# Substitutions in a nanobody directed at an outer membrane efflux protein

The target was an outer membrane efflux protein from Anaerovirgula multivorans, or possibly one domain of it.

Target sequence: MSITILIYPSVEISVRKAYMDMIDAYESVVMLEQTERQLQKAYDVTRVKYENGLGTNIELLEIVNQLKEIKLNKSKAQLGYNLANKQFEISYGVGLSSTP

Starting nanobody, numbered sequentially along the chain: QVQLVESGGGLVQAGGSLRLSCAASGSTSSIRAMGWYRQAPGKQRDFLAVINRRGTTFYADSVKGRFTISRDNAKNTAYLQMNSLKVEDTAVYYCAAGLRGGDEPLYWGQGTQVTVSS

Predicted starting complex, target first:
């Protein structure tokens, strides 16, 4: 009844877009997390090799640098997801709160 | 099931450019993010770039400004434009796709060789 009157097509489009943006932002976080997990495993193996005299310090430093960079990118993606999630909440909250 | 096929690799002189393509086939509607990685002999696979369906990108600092990731959602294809190539960029380049669900493994292509000569 009243809910149909208060839901305009432009609001529905905005809510759906905000939802898709949030989902897309989340998928970037997931991919970067998988990359970080792979690099963490590589770091652990390389560190043990280095401690046992079977690897070089250069190999270890390269992985450390890669881990720092992926963690930074993951943090940026997480922030992007948090902001997209808030934008989604605002998009449907504005639609609902303007009803009464 | 998603299959990824990279193309566009080859031999190029330092300072040159290459454009890699990664075509996805199969259940492509489940692909959320696509990325590029590389692996040189004796080293672990390095992250280069990732792009989501909205076009948001993230890059490793080592390639920022020289490499550009893009995608064409209609063709289910990701691209990596590589400019100002250096000998250190010599590696096998892999495409990866992230699907729904955070615990699933990435899908990987078979790789394409890029060799940069001086």
């Amino acid at each position: 009844m009243s809910i149909t009157i208060l839901i305009y097509p432009s609001v529905e489009i905005s809510v759906r877009k905000a939802y898709m943006d949030m989902i897309d932002a989340y998928e970037s976080v997931v991919m970067l997390e998988q990359t970080e997990r792979q690099l963490q495993k590589a770091y652990d193996v390389t560190r043990v090799k280095y401690e046992n005299g079977l690897g070089t310090n250069i190999e270890l430093l390269e992985i450390v640098n890669q881990l720092k960079e992926i963690k930074l990118n993951k943090s940026k993606a997480q922030l992007g997801y948090n902001l997209a999630n808030k934008q989604f909440e605002i998009s449907y909250g504005v639609g609902l709160s303007s009803t009464p | 099931q998603v299959q990824l096929v990279e193309s566009g690799g080859g031999l190029v002189q330092a300072g040159g450019s290459l454009r890699l393509s990664c075509a996805a086939s199969g259940s492509t509607s489940s692909i959320r993010a696509m990325g590029w990685y590389r692996q040189a002999p004796g080293k672990q696979r390095d992250f280069l770039a990732v792009i989501n369906r909205r076009g948001t990108t993230f890059y490793a600092d080592s390639v920022k400004g020289r490499f550009t990731i893009s995608r064409d959602n209609a063709k289910n294809t990701a691209y990596l434009q590589m400019n100002s190539l250096k000998v250190e960029d010599t590696a096998v380049y892999y495409c990866a796709a992230g699907l729904r669900g955070g615990d699933e493994p990435l899908y990987w292509g078979q790789g394409t060789q890029v060799t940069v000569s001086s």

All structures and binding outcomes described here were predicted by computation, and none was measured.

1. The first mutant combined Tyr59Ser in CDR2 with Glu104Tyr in CDR3. In the starting nanobody, which served as the parent, the backbone of Tyr59 hydrogen-bonded to target Asn73, while Glu104 only grazed target Gln34. The mutant was predicted to bind more weakly. It could not be placed reliably on the target, and neither substitution could be singled out as the cause.

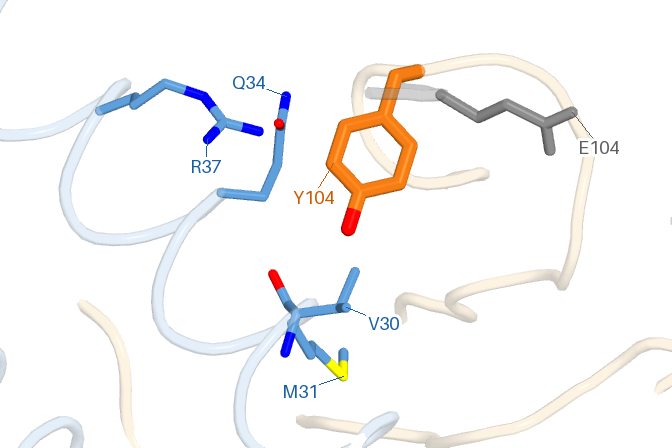
Glu104Tyr, overlaid on the parent's pose near target Met31 and Gln34, with the old side chain in gray, the new one in orange and target residues in blue. These views use one predicted model apiece and draw its polar contacts as dashes; the discussion ignores those that don't recur across predictions.

2. Glu104Tyr was next paired with Ala33Val in CDR1, where the parent's alanine lay against target Met31. Predicted affinity decreased, and the binding mode was uncertain. A branched valine may have crowded Met31, although the tyrosine shared with the previous mutant could equally have been responsible.

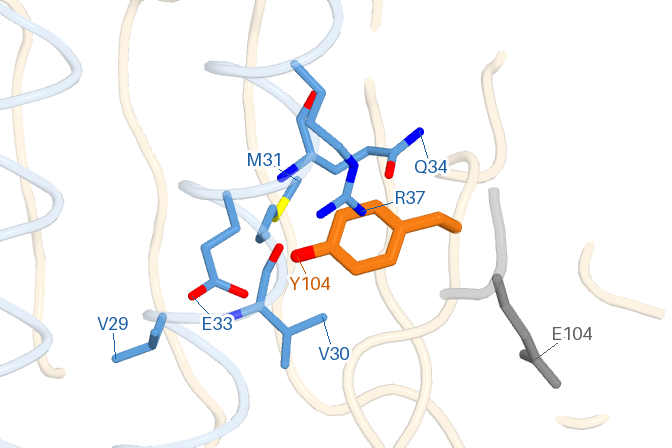
Glu104Tyr, superimposed on the parent's pose beside target Val30, Gln34 and Arg37.

3. Phe58Leu replaced a CDR2 ring that rested on target Ser28, Leu32, Asn73, Lys76 and Ala77. This mutant ranked lower than the parent and gave no dependable model of the complex. Since leucine is also hydrophobic, the result suggested that the site needed the breadth or flatness of the ring as well.

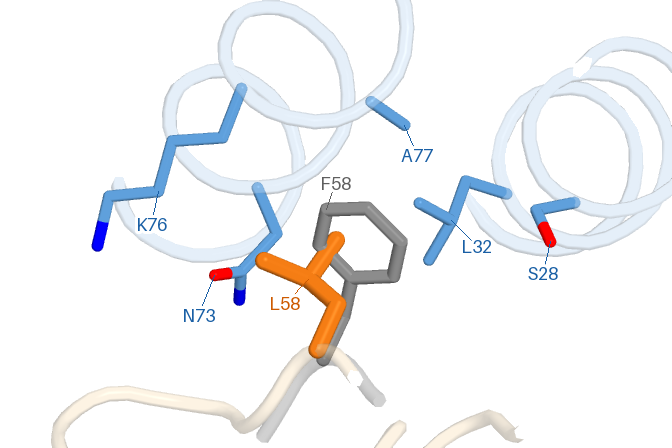
Phe58Leu among target Ser28, Leu32, Asn73, Lys76 and Ala77.

4. Asn52Tyr altered a CDR2 residue that packed against target Asp24 and hydrogen-bonded both to its backbone and to target Ser28. The substitution was predicted to weaken binding. No trustworthy pose emerged, but a tyrosine was probably too long to reproduce the bonds that a short amide made so close to the helix.

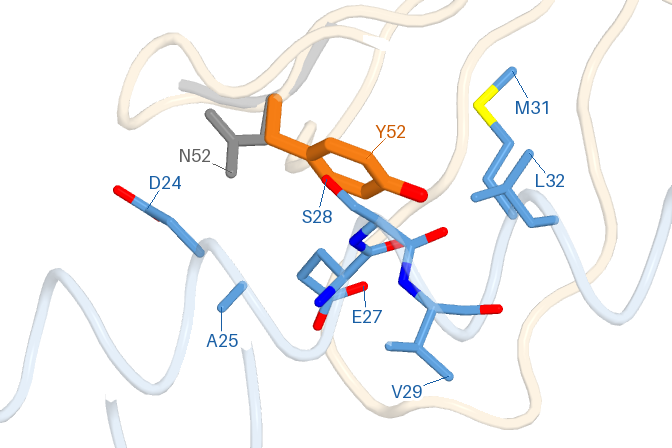
Asn52Tyr, set on the parent's pose near target Asp24, Glu27 and Ser28.

5. Arg53Glu and Arg54Gln were introduced together in CDR2. Arg53 had made slight contact with target Asp24, whereas Arg54 lay against target Asp21 and Asp24 and formed a salt bridge with Asp21. Predicted affinity fell, and the mutant's position on the target was unresolved. Removing positive charge and adding a carboxylate beside these aspartates was a plausible cause, though the share of each substitution was unknown.

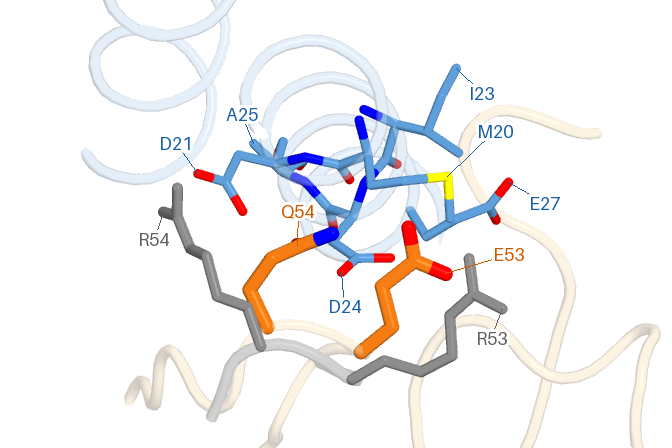
Arg53Glu and Arg54Gln, overlaid on the parent's pose by target Asp21 and Asp24.

6. Asn52Lys was combined with Leu99Asn in CDR3. The asparagine had bonded to target Asp24 and Ser28, and the leucine had only brushed target Glu27. The pair ranked lower, with no reliable structure to inspect. Lysine might seem suited to an acidic surface, but it may have overshot the asparagine's partners, and an effect of Leu99Asn could not be excluded.

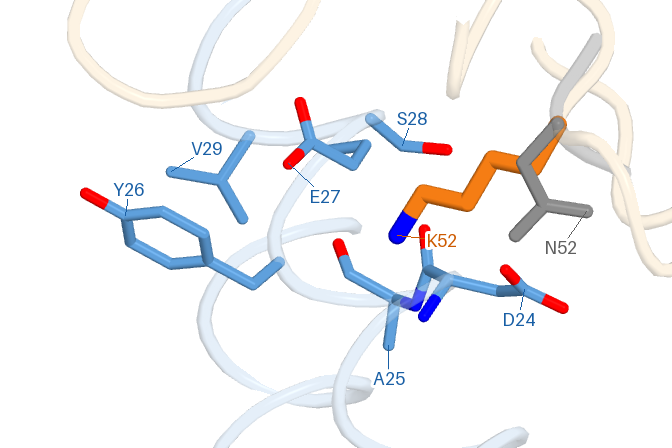
Asn52Lys, placed on the parent's pose next to target Asp24, Glu27 and Ser28.

7. Gly101Glu added an acidic side chain to CDR3, at a glycine that was marginally in contact with target Glu27. The mutant was predicted to bind more weakly, and its orientation was uncertain. Repulsion from Glu27 or the loss of glycine's backbone freedom could have contributed, but the contacts did not establish either.

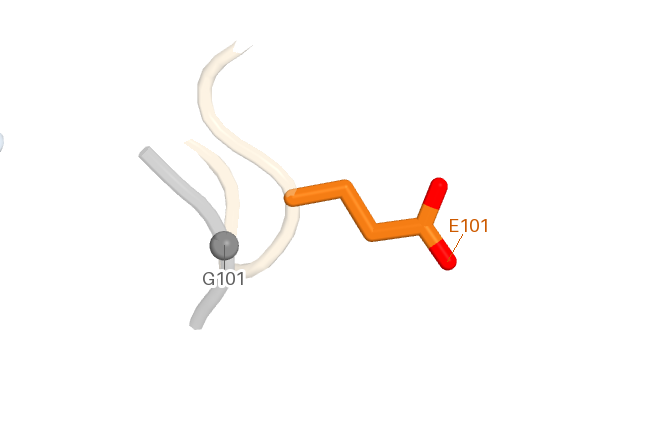
Gly101Glu, with no target residue near enough to be drawn.

8. Phe58His exchanged the ring lying on target Leu32, Ala77 and their neighbours for an imidazole. Predicted affinity decreased, and the complex could not be modelled with confidence. Histidine is flat but smaller and more polar than phenylalanine, so aromatic character alone was apparently insufficient.

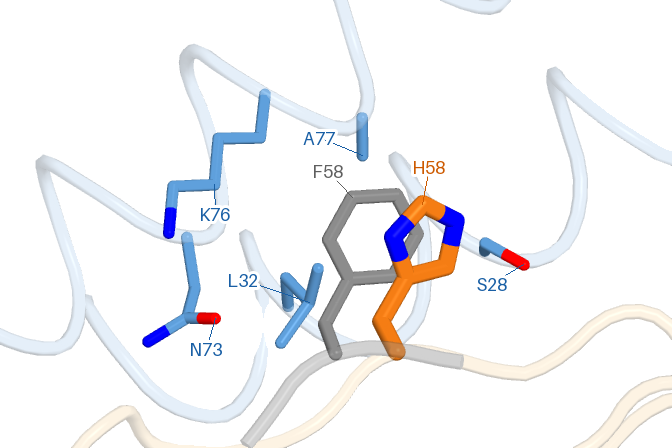
Phe58His with target Ser28, Leu32, Asn73, Lys76 and Ala77.

9. Ala33Asn and Asn52Phe changed the alanine on target Met31 and the asparagine bonded to target Asp24 and Ser28. Together they were predicted to weaken binding, and no credible pose was obtained. Phenylalanine could not have supplied the side-chain hydrogen bonds, while the new amide at position 33 may have suited the methionine poorly. Their effects were not separable.

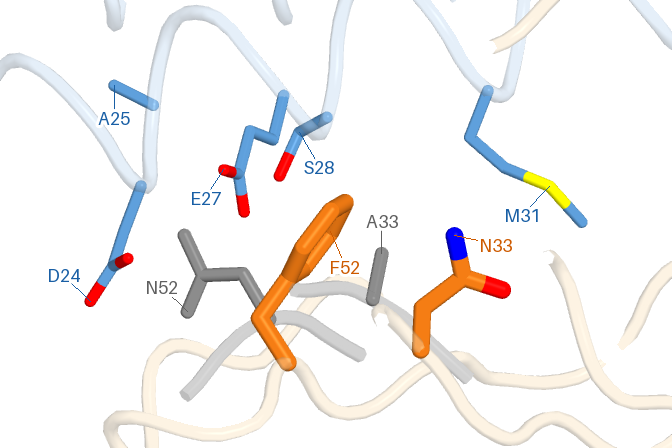
Ala33Asn and Asn52Phe near target Asp24, Ser28 and Met31.

10. The same positions, facing target Met31 and target Asp24 and Ser28 respectively, received Ala33Lys and Asn52Arg. The mutant ranked below the parent and lacked a well-defined binding mode. Both new side chains were long and positive, and any attraction to nearby acids may have been outweighed by crowding where small residues had sat.

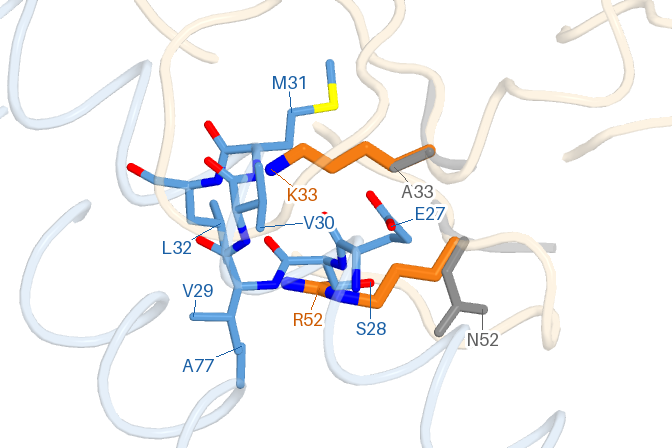
Ala33Lys and Asn52Arg, superimposed on the parent's pose near target Glu27, Ser28 and Met31.

11. Gly98Asn placed an amide in CDR3, where the glycine had scarcely reached target Met31. Predicted affinity increased greatly. Asn98 formed a hydrogen bond to the backbone of target Glu27, so the gain probably came from a side chain extending to a part of the helix that glycine had left unengaged. This mutant became the parent.

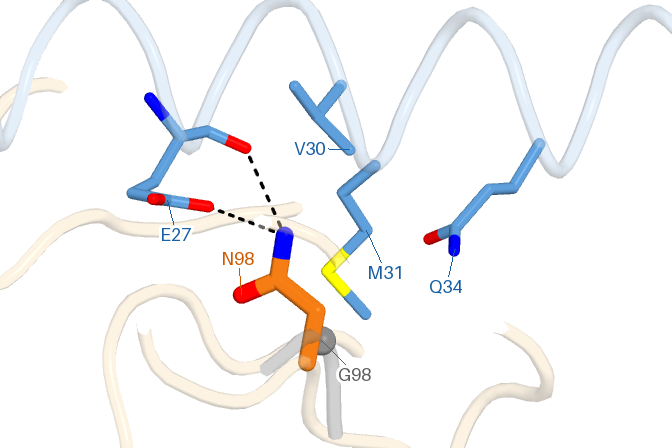
Gly98Asn beside target Glu27, Val30, Met31 and Gln34.

12. Phe58His was tested again in the new parent, in which Phe58 packed against target Leu32, Lys76 and Ala77. The mutant was predicted to bind far more weakly. His58 still met Lys76 and Ala77 but no longer reached Leu32. Elsewhere, nanobody Asn52 lost its hydrogen bond to target Ser28, and nanobody Asp46 came to rest on target Gln66. The smaller, polar ring seemed to cover the hydrophobic patch incompletely and to unsettle the rest of CDR2.

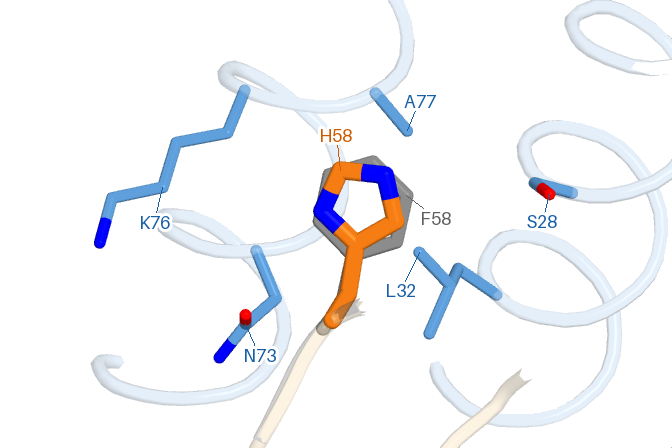
Phe58His in the Asn98 background, with target Leu32, Lys76 and Ala77.

13. Phe58Thr put a short, branched side chain in place of the same ring on target Leu32, Lys76 and Ala77. It ranked far lower. Thr58 packed only against target Asn73, and the nanobody lost the Val50 contact with Leu32, the Asn52 bond to Ser28 and the Tyr59 backbone bond to Asn73. Its Phe47 and Val50 gained contacts with target Asn73 and Ser28 respectively, but its Asp46 approached the like charge of target Glu69. The large ring thus appeared to hold the surrounding contacts in register.

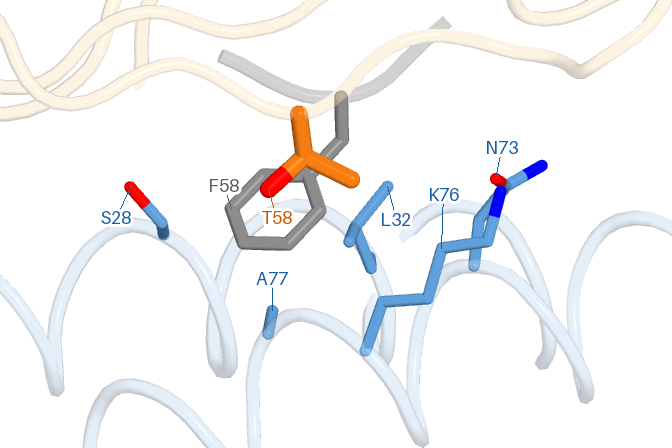
Phe58Thr near target Leu32, Asn73, Lys76 and Ala77.

14. Gly35Asp changed a glycine at the end of CDR1 that lightly touched target Met31. Predicted affinity dropped sharply, and the mutant could not be positioned with any assurance. There was probably little room for a side chain here, and a carboxylate buried against methionine would have given up water without gaining a polar partner.

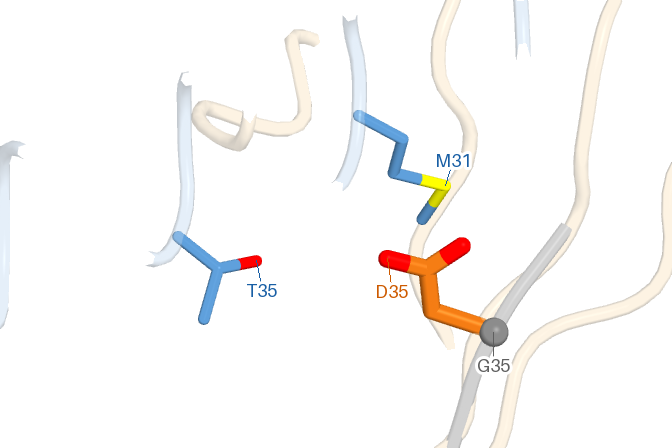
Gly35Asp, overlaid on the parent's pose by target Met31 and Thr35.

15. Arg53His and Arg54His replaced both CDR2 arginines. In this parent both packed against target Asp24, and Arg54 also contacted and formed a salt bridge with target Asp21, while lying near the positive target Lys17. The pair was predicted to weaken binding greatly and yielded no reliable pose. Histidines, being shorter and mostly neutral, presumably paired poorly with the aspartates, a cost that any relief of repulsion from Lys17 did not offset.

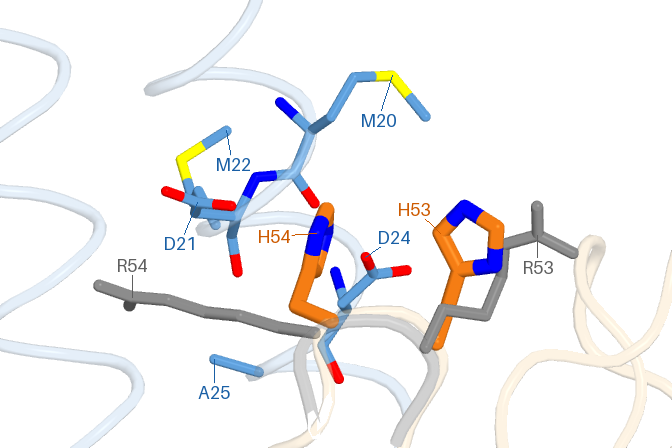
Arg53His and Arg54His, set on the parent's pose near target Asp21 and Asp24.

16. Arg32Gly in CDR1 was combined with Tyr59Asp in CDR2. Arg32 had lain against target Glu27, and the Tyr59 backbone had bonded to target Asn73. The mutant was predicted to bind more tightly and became the parent, retaining Asn98. Gly32 hardly contacted Glu27, but nanobody Ala33 now packed against it, and Asp59 kept the backbone bond. In the framework, Phe47 gained contact with target Asn73 and the Ser62 backbone bonded to target Glu69. Shedding bulk may have let the nanobody seat more closely, although neither substitution could be credited alone.

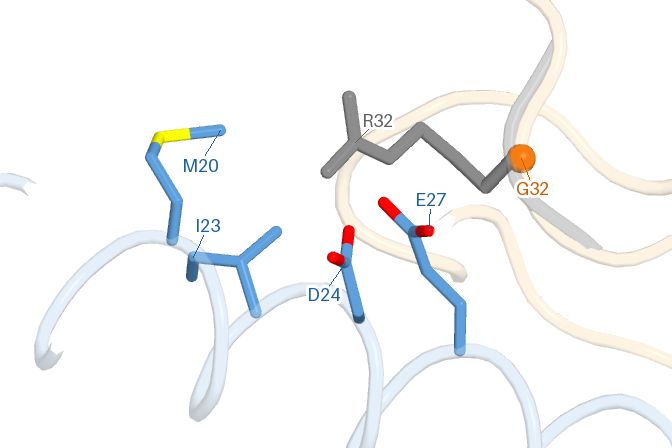
Arg32Gly near target Ile23, Asp24 and Glu27.

17. Asn98Leu replaced the amide bonded to the backbone of target Glu27 with a hydrophobic side chain of similar size. Predicted affinity was essentially unchanged, and the parent kept Asn98. Leu98 packed against target Glu27 and Val30, while the backbones of nanobody Ala33 and Leu106 gained hydrogen bonds to target Glu27 and Gln34 respectively. These contacts apparently compensated for the lost bond, suggesting that filling this space mattered more than the amide itself.

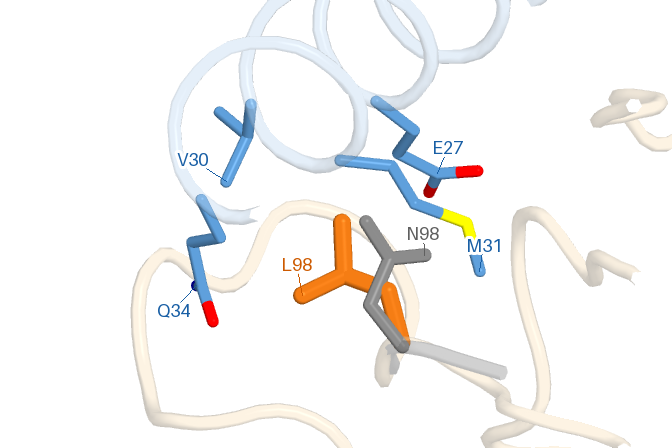
Asn98Leu with target Glu27, Val30, Met31 and Gln34.

18. Gly32Asp introduced a carboxylate at the CDR1 glycine that skimmed target Glu27. The mutant ranked far lower than the parent, and its placement on the target was uncertain. Because both arginine and glycine had been accommodated here, repulsion from Glu27 and the nearby target Asp24 was a likelier explanation than size alone.

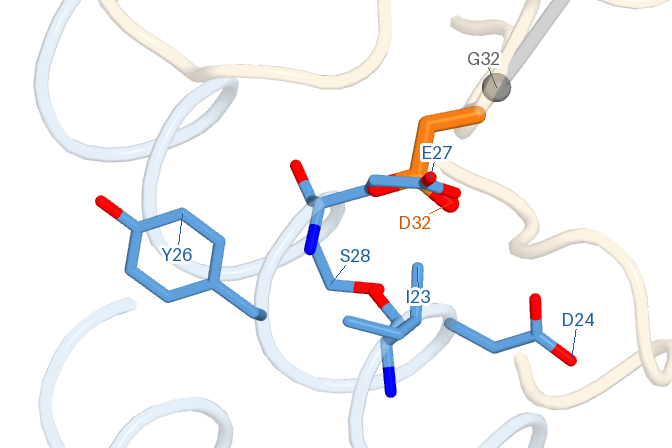
Gly32Asp, superimposed on the parent's pose beside target Asp24 and Glu27.

The best design was mutant 16, which carried Arg32Gly, Tyr59Asp and Gly98Asn. It ranked far higher than the starting nanobody, and its interface was modelled with confidence.

Final sequence: QVQLVESGGGLVQAGGSLRLSCAASGSTSSIGAMGWYRQAPGKQRDFLAVINRRGTTFDADSVKGRFTISRDNAKNTAYLQMNSLKVEDTAVYYCAANLRGGDEPLYWGQGTQVTVSS

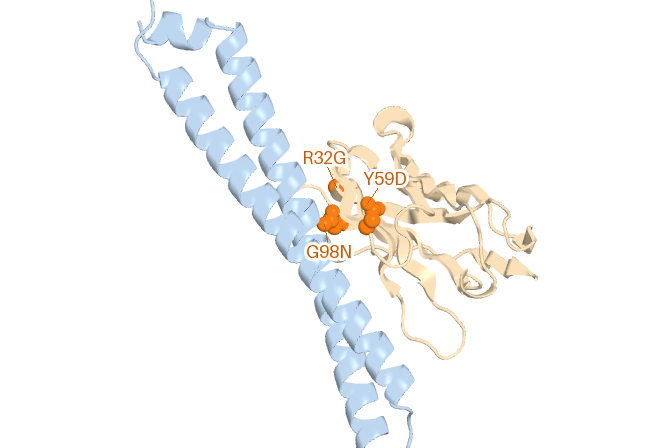
The whole final complex, with the target in pale blue, the nanobody in pale orange and the side chains that differ from the start as orange spheres.

The predictions favoured hydrophobic coverage of the middle of this helical site. Nanobody Tyr37, Phe47, Val50 and Leu106 covered target Met31, Leu32 and Thr35 between them, although these nanobody positions were never varied. Position 58 favoured a large nonpolar ring spanning target Leu32 and Ala77, and leucine, histidine and threonine all ranked lower. Polar contacts extended the interface, with nanobody Lys43 meeting target Glu62, Asp46 meeting Gln66, and the backbones of residues 59, 61 and 62 bonding to Asn73 or Glu69.

At the acidic stretch formed by target Asp21, Asp24 and Glu27, the models favoured a short hydrogen-bonding asparagine at nanobody position 52 and retention of the arginine pair at 53 and 54. In the final complex, nanobody Arg100 also formed salt bridges with Asp24 and Glu27, and the Gly101 backbone bonded to Glu27. Position 98 favoured a medium-sized side chain reaching Glu27, with asparagine and leucine ranking alike. Gly32 and Asp59 were favoured as a pair.

The predictions argued against acidic side chains at nanobody positions 32, 35 and 101, against a bulky residue at 52, and against shrinking Phe58. Keeping Ala33 small was also the safer choice, though its larger replacements were tested only alongside other substitutions.